The target is a BolA-like protein from Paramecium.

Target sequence: MNQIKYSFCKVRNLLLQKLTQDFTPEHLSIINESNLHSVPKGSETHFKITIVSNEFENKSHILRHRSIYQSIDNLKNDYKIHAIQITAKTSNEWQKSTEVNPTPSCRGGSKVKSS

Starting minibinder sequence: QSVSEALEVFVELYEEQKSDDQKAATVEDFMDLAAEHPEEFLGESEEAKKNFKKLKKIYKKVKKAKGAKKKLKKYLKKLKKLFKKILKQAKKDQ

Co-folded model of the target and the binder:
């Protein structure tokens, strides 16, 4: 049962594991956006990544992107990932973002409770 | 860090990508990053502004060439040459 579900999100889970190992992030969001492109259903070729880590302290924005590309380079090639959109922030930058804009209004998903 | 260092890192990332689709996506990531943080990538000279307009023009052709592998390769080569020219100029300006 869980193996079927795990196989459906295999690449996303591998990205999650690798980025967690390499950056010890306090926040990591990986969204498969492949359905916004002309690709087969269930494809894992386009990802949007938000990662918040103290490993980004004192790094320019391009250096943060470089380190993320380096971390996942083998996964990108082995699993035919076409595109990755990256938002990489420090803890301080993330906190200032939530303090200035405390109301998240961009939710496309349902708010159905599940427990 | 300096504009030349930022551009050098980006050229290296571009060249490390294994496919034209990945190269095109890397360019898109850079264009988004440069738009968000222009002070890191553009400098303040009129020449830098002109070069960025040229980059945008070629990048639009790269986006339109998706699915046309021969055109995509052609415009990526033009984009790579322009990136290297901009980097060479930025190193002279320090």

Every structure and effect described here comes from comparing computationally predicted complexes, and none is measured.

## Mutant 1: E40K

When E40K is introduced into the starting design, predicted binding is greatly weakened. The binder's loop residue Glu40 lies against target Ser60 and His61, hydrogen bonding to Ser60 and to the backbone of His61 and Ile62. With lysine, no reliable complex emerges. Backbone NH groups at the start of a helix suit a carboxylate, so a positive amine is probably a poor substitute.

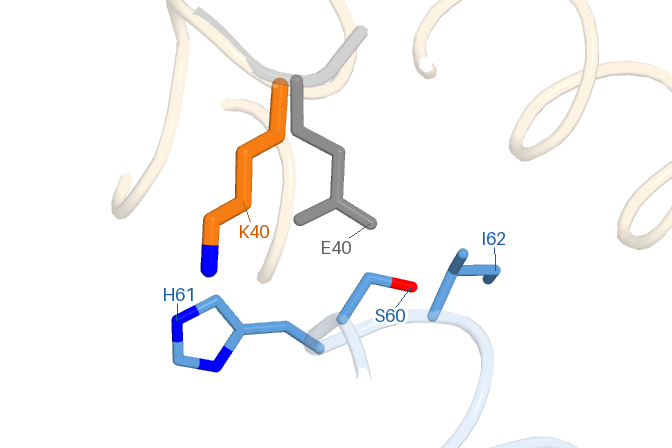
E40K overlaid on the earlier pose, with the old side chain in gray, the new one in orange, and target Ser60, His61 and Ile62 in blue. Each close-up shows one of several predicted models, with close polar atoms joined by dashes; some don't hold up in repeat predictions, and the text doesn't count them.

## Mutant 2: A25S

The replacement modeled here is A25S, and it appears to enhance binding. Ala25, in the binder's second helix, rests against Ala83 on a target strand. Serine keeps that contact and adds a hydrogen bond to the backbone of target Ile84, which likely helps by satisfying an exposed polar group with little added bulk. This mutant becomes the current lead.

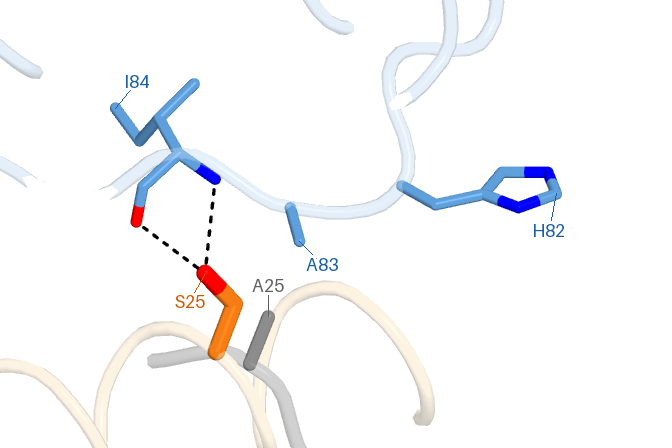
A25S beside target His82, Ala83 and Ile84.

## Mutant 3: L33Y

For the L33Y mutant, the predicted result is a large loss of binding relative to the current lead. Leu33, in the binder's second helix, nestles against target His61, Ile62 and His65. With tyrosine, the binder cannot be placed with confidence, suggesting that this site suits a compact hydrocarbon better than a long, hydroxyl-tipped ring. Leu33 stays.

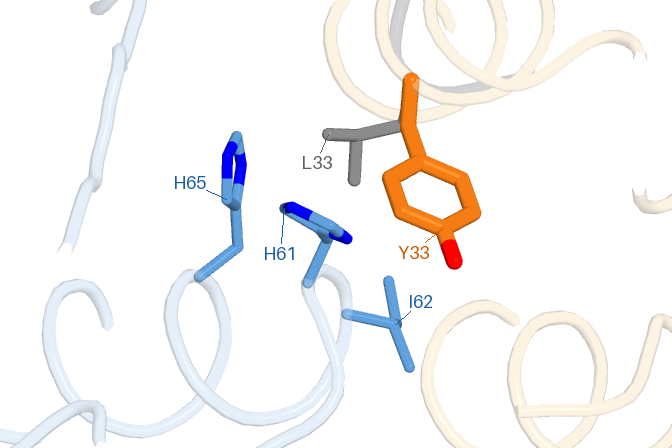
L33Y overlaid on the earlier pose, with target His61, Ile62 and His65.

## Mutant 4: Q22T

Introducing Q22T into the current lead sharply weakens predicted binding. From the binder's second helix, Gln22 touches target Lys76 and hydrogen bonds to Asn77 and the Ile81 backbone. Threonine offers only a backbone hydrogen bond to Lys76. Some contacts form elsewhere, but the losses include those from binder Gln17 to target Lys76 and from binder Asp21 to target His82. The short, branched side chain probably lacks the necessary reach, and Gln22 is kept.

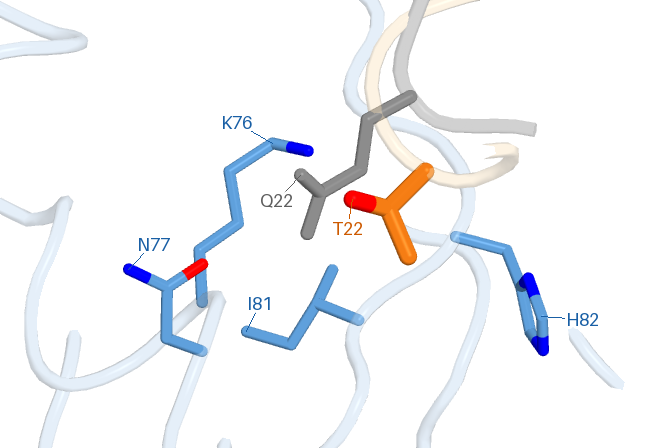
Q22T with target Lys76, Asn77, Ile81 and His82.

## Mutant 5: A6N

Modeling A6N indicates enhanced binding. Ala6, in the binder's first helix, only grazes target Ile62, whereas asparagine packs against it and hydrogen bonds to target Ser60. These additions seem to outweigh what is given up: binder Glu40 loses its bonds to Ser60 and the Ile62 backbone, and binder Asp29 no longer packs against target His65. A6N joins A25S in the current lead.

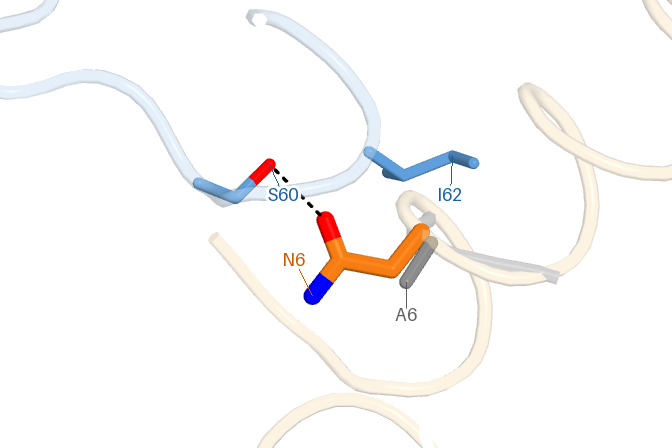
A6N next to target Ser60 and Ile62.

## Mutant 6: E16W+L33E

For E16W+L33E, computed binding falls far below that of the current lead. Glu16, in the binder's first helix, forms a salt bridge with target Arg66, while binder Leu33 covers target His61, Ile62 and His65. The mutant has no dependable docked arrangement. Placing a charge where leucine packed is a plausible cause, although this pair cannot separate the two replacements. Neither is kept.

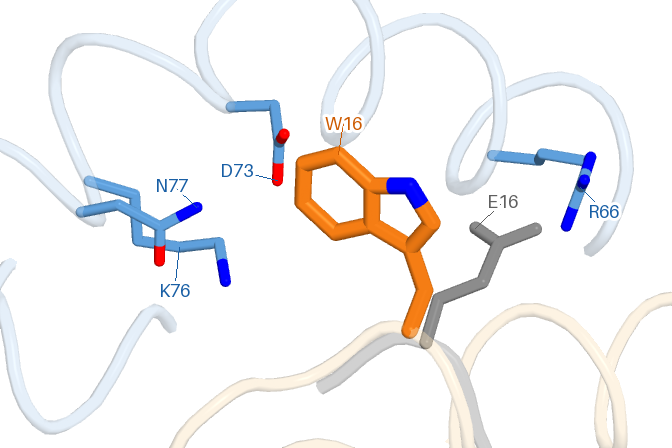
E16W overlaid on the earlier pose, with target Arg66, Asp73, Lys76 and Asn77.

## Mutant 7: K80R

When K80R is introduced, predicted binding is essentially unchanged. Position 80 lies in the binder's fourth helix, where neither lysine nor arginine makes lasting contact with the target, and the charge is conserved. A hydrogen bond appears elsewhere, between binder Thr26 and target Tyr69, without evident benefit. The current lead stands.

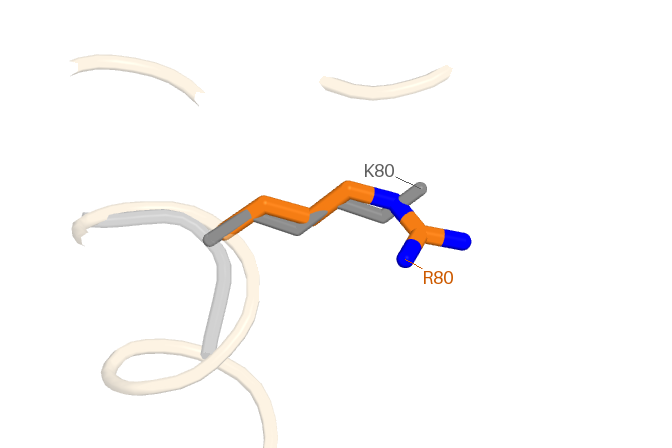
K80R, with no target residue near enough to be drawn.

## Mutant 8: S25E+D32V

The pair modeled here is S25E+D32V, and it appears to impair binding. Both sit in the binder's second helix. Glu25 still touches target Ala83 but lacks serine's bond to the Ile84 backbone, and Val32 gives up aspartate's faint contact with target Gln85. Binder Asp29 also loses a bond to the target Ile86 backbone. A poorer fit along this strand may be responsible, though neither replacement can be singled out. Both are dropped.

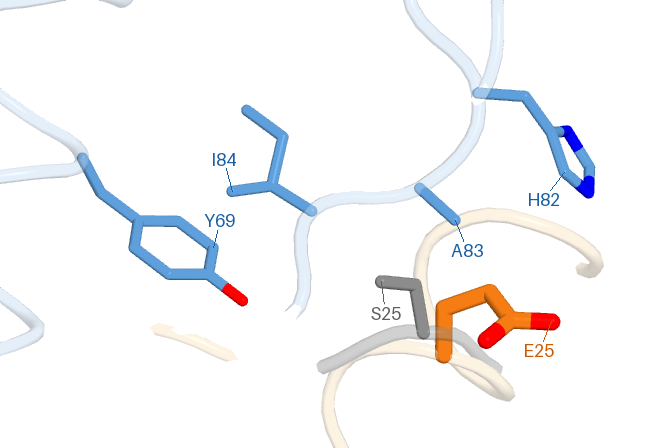
S25E with target Tyr69, His82, Ala83 and Ile84.

## Mutant 9: E40K

E40K is now examined with Asn6 and Ser25 in place, and the result is a large predicted loss of binding. In the current lead, Glu40 lies against target Ser60 and His61 and hydrogen bonds to both the side chain and backbone of His61. Lysine again leaves no credible complex, so the added bonds elsewhere apparently cannot make up for this acceptor. Glu40 remains.

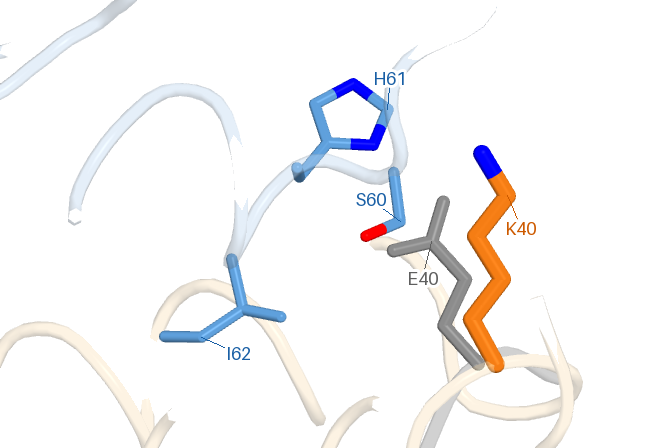
E40K superimposed on the earlier pose, near target Ser60, His61 and Ile62.

## Mutant 10: E16F

Placing E16F in the current lead leaves predicted binding about the same. The binder's first helix trades a salt bridge with target Arg66 for contact between the phenyl ring and target Asp73. Either the two interactions are of similar value or, as is common for exposed contacts, neither contributes much. The replacement is not adopted.

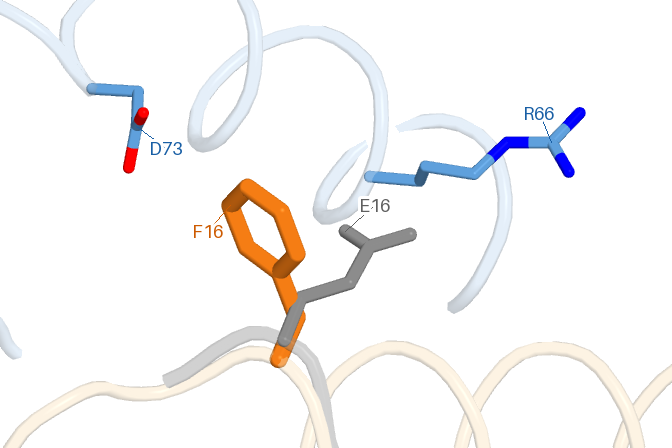
E16F with target Arg66 and Asp73.

## Mutant 11: F10I

As modeled, F10I appears to leave binding unaffected. Both side chains reach target Ile62 from the binder's first helix, which suggests that a hydrophobic group suffices without being aromatic. Nearby contacts shuffle: for example, binder Leu13 gains target Arg66 and binder Thr26 gains target Tyr69, while binder Val9 loses target Leu63. Phe10 is retained.

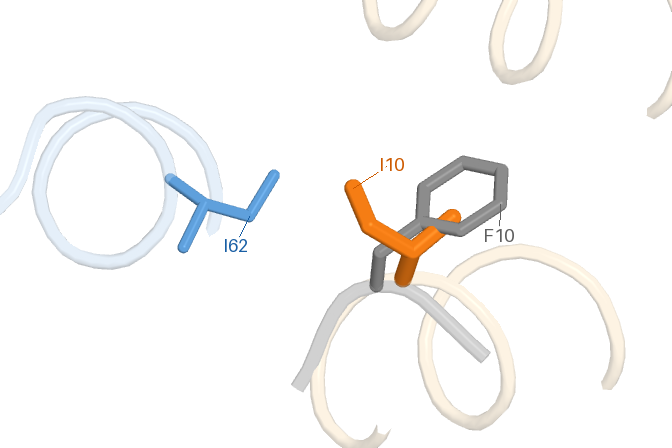
F10I beside target Ile62.

## Mutant 12: L33K

For the L33K mutant, the prediction is a severe loss of binding relative to the current lead. Leucine's fit against target His61, Ile62 and His65 gives way to an uncertain placement of the whole binder. Lysine has a hydrocarbon stem, but its charged tip is probably costly to bury. Together with the tyrosine and glutamate mutants, this points to a need for a medium-sized nonpolar residue, and Leu33 stays.

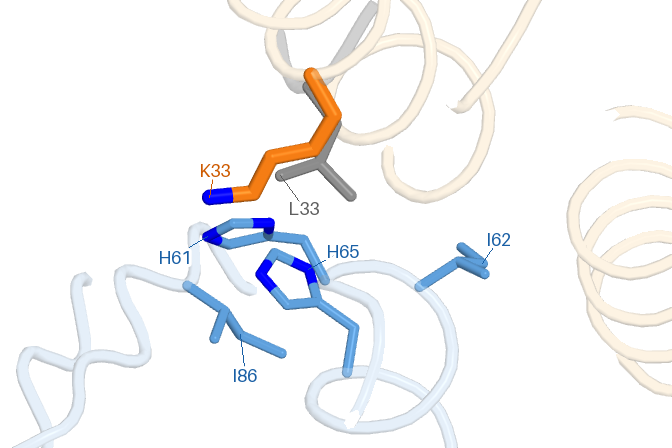
L33K overlaid on the earlier pose, with target His61, Ile62, His65 and Ile86.

## Mutant 13: D29S

When D29S enters the current lead, predicted binding hardly changes. Asp29, in the binder's second helix, hydrogen bonds to target His65 and the Ile86 backbone, whereas serine only brushes target His65 and Ile84. The contacts do not explain why this is tolerated; perhaps aspartate's bonds merely repay the cost of stripping water from its charge. Serine is not carried forward.

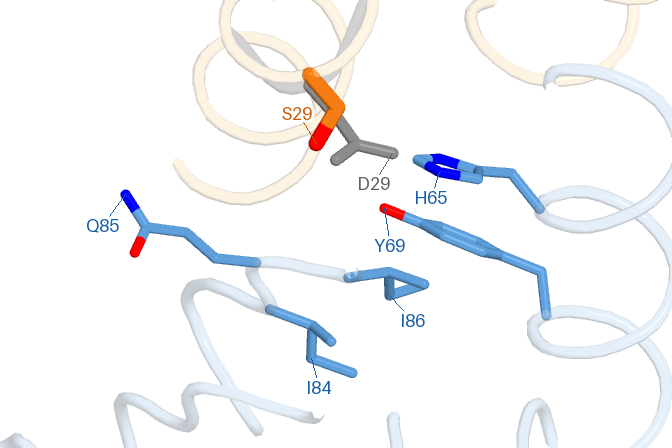
D29S with target His65, Tyr69, Ile84, Gln85 and Ile86.

## Mutant 14: E12Y+L13F

Modeling E12Y+L13F suggests strongly impaired binding. In the binder's first helix, Glu12 scarcely reaches target Arg66, and Leu13 rests on target Tyr69. Both new rings contact Arg66, and Phe13 keeps Tyr69, but binder Gln17 loses Tyr69 and binder Asp29 loses its bond to the target Ile86 backbone. The extra bulk may disturb how the helices sit, though each replacement's share is unknown. The pair is discarded.

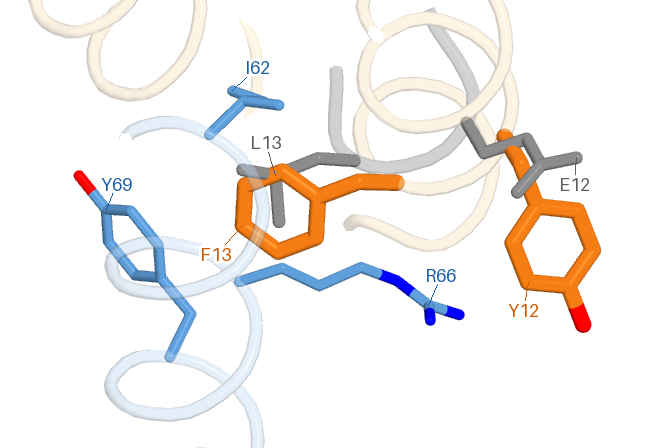
E12Y+L13F with target Ile62, Arg66 and Tyr69.

## Mutant 15: S25F

For S25F, the computed result is a large loss of binding. Binder Ser25 touches target Ala83 and bonds to the Ile84 backbone, but phenylalanine lies against target Ile62 and Tyr69 instead. Binder Leu13 and Gln17 leave Tyr69, and binder Gln1 reaches the backbone of target Asn58 and Ser60. The ring seems too large for the space beside the strand, pushing the binder into a different position. Ser25 is kept.

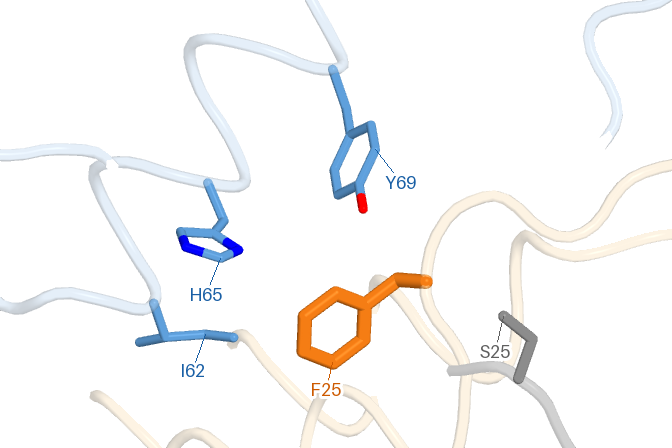
S25F with the old binder overlaid on the new pose, showing target Ile62, His65 and Tyr69.

## Mutant 16: V3P+D29N

When V3P+D29N is introduced, predicted binding improves. Position 3, in the binder's first helix, has no persistent target contact as valine or proline. At position 29, asparagine keeps the bond to the target Ile86 backbone, packs against His65 instead of bonding to it, and adds hydrogen bonds to target Tyr69 and the Ile84 backbone. Binder Leu13 gains target Ile62 and Arg66, and binder Thr26 bonds to Tyr69, while binder Glu16 loses its salt bridge.

Unlike a carboxylate, an amide can both donate and accept hydrogen bonds, which may suit the strand backbone. Asn29 is not tested alone, however, so proline may also contribute. Both replacements enter the current lead.

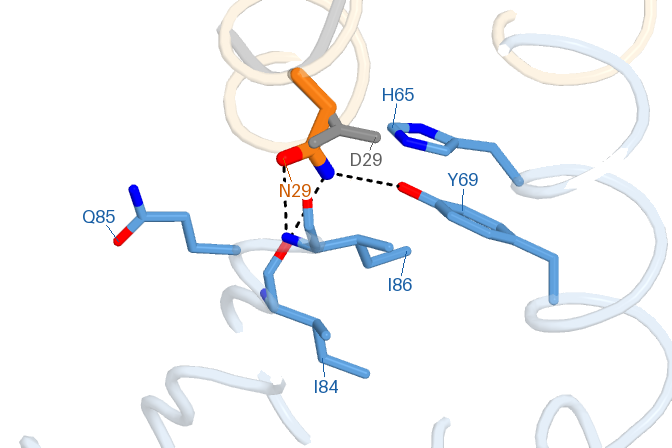
D29N among target His65, Tyr69, Ile84, Gln85 and Ile86.

## Mutant 17: T26A+K80R

The combination modeled here is T26A+K80R, and it appears to leave binding unaffected. In the binder's second helix, alanine replaces threonine's hydrogen bond to target Tyr69 with a glancing contact, while position 80 still does not engage the target. That bond seems dispensable, perhaps because binder Asn29 also partners Tyr69. The current lead is unchanged.

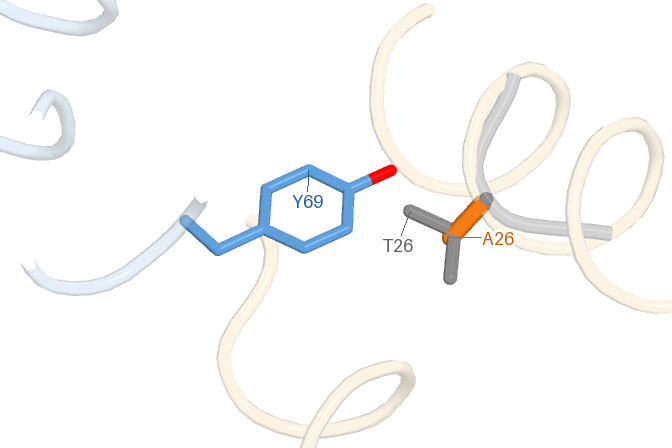
T26A beside target Tyr69.

## Mutant 18: N6L+S25K

For N6L+S25K, the predicted result is a loss of binding relative to the current lead. Binder Leu6 touches target Ser60 and Ile62 but cannot make asparagine's hydrogen bond to Ser60. Binder Lys25 stretches along target Ala83, Ile84 and Gln85 without serine's backbone bond. Added packing apparently fails to repay the lost hydrogen bonds, though either replacement could dominate. Neither is kept.

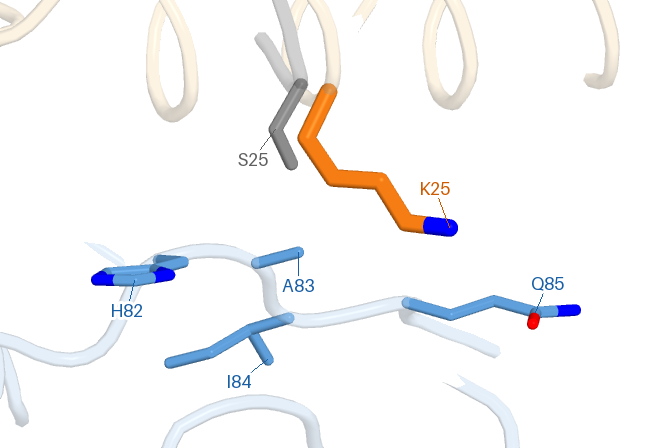
S25K with target His82, Ala83, Ile84 and Gln85.

## The final design and what the target favors

The best design carries V3P+A6N+A25S+D29N. It is predicted to bind far better than the starting design, with a confidently modeled interface.

Final sequence: QSPSENLEVFVELYEEQKSDDQKASTVENFMDLAAEHPEEFLGESEEAKKNFKKLKKIYKKVKKAKGAKKKLKKYLKKLKKLFKKILKQAKKDQ

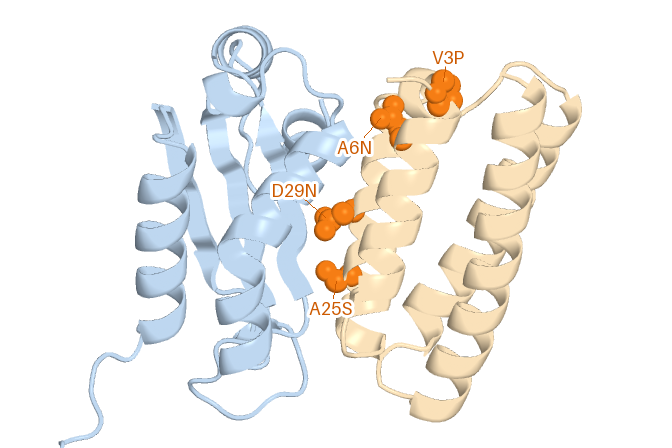
The whole final complex, with the target in pale blue, the binder in pale orange and the side chains of V3P+A6N+A25S+D29N as orange spheres.

The predictions favor a hydrophobic center over the target helix bearing His61, Ile62, His65, Arg66 and Tyr69. Binder Val9, Phe10, Leu13, Leu33 and Phe41 all converge on Ile62. Leucine is strongly preferred to tyrosine or lysine at position 33, while position 10 accepts phenylalanine or isoleucine.

Around that center, they favor polar side chains of the proper reach, often bonding to the target's backbone. Near target Ser60 and His61, that means asparagine at binder position 6 and glutamate at 40. Along target Ile81 to Ile86, it means a long glutamine at binder position 22, a small serine at 25 and probably asparagine at 29, whose gain is seen only together with Pro3. Binder positions 16, 26 and 80 appear more permissive.

The predictions argue against reversing the charge at binder position 40, putting a charge or tyrosine at 33, shortening Gln22 to threonine, enlarging Ser25, and installing aromatic rings at 12 and 13 together. On this target, well-placed hydrogen bonds are expected to help binding more than added bulk.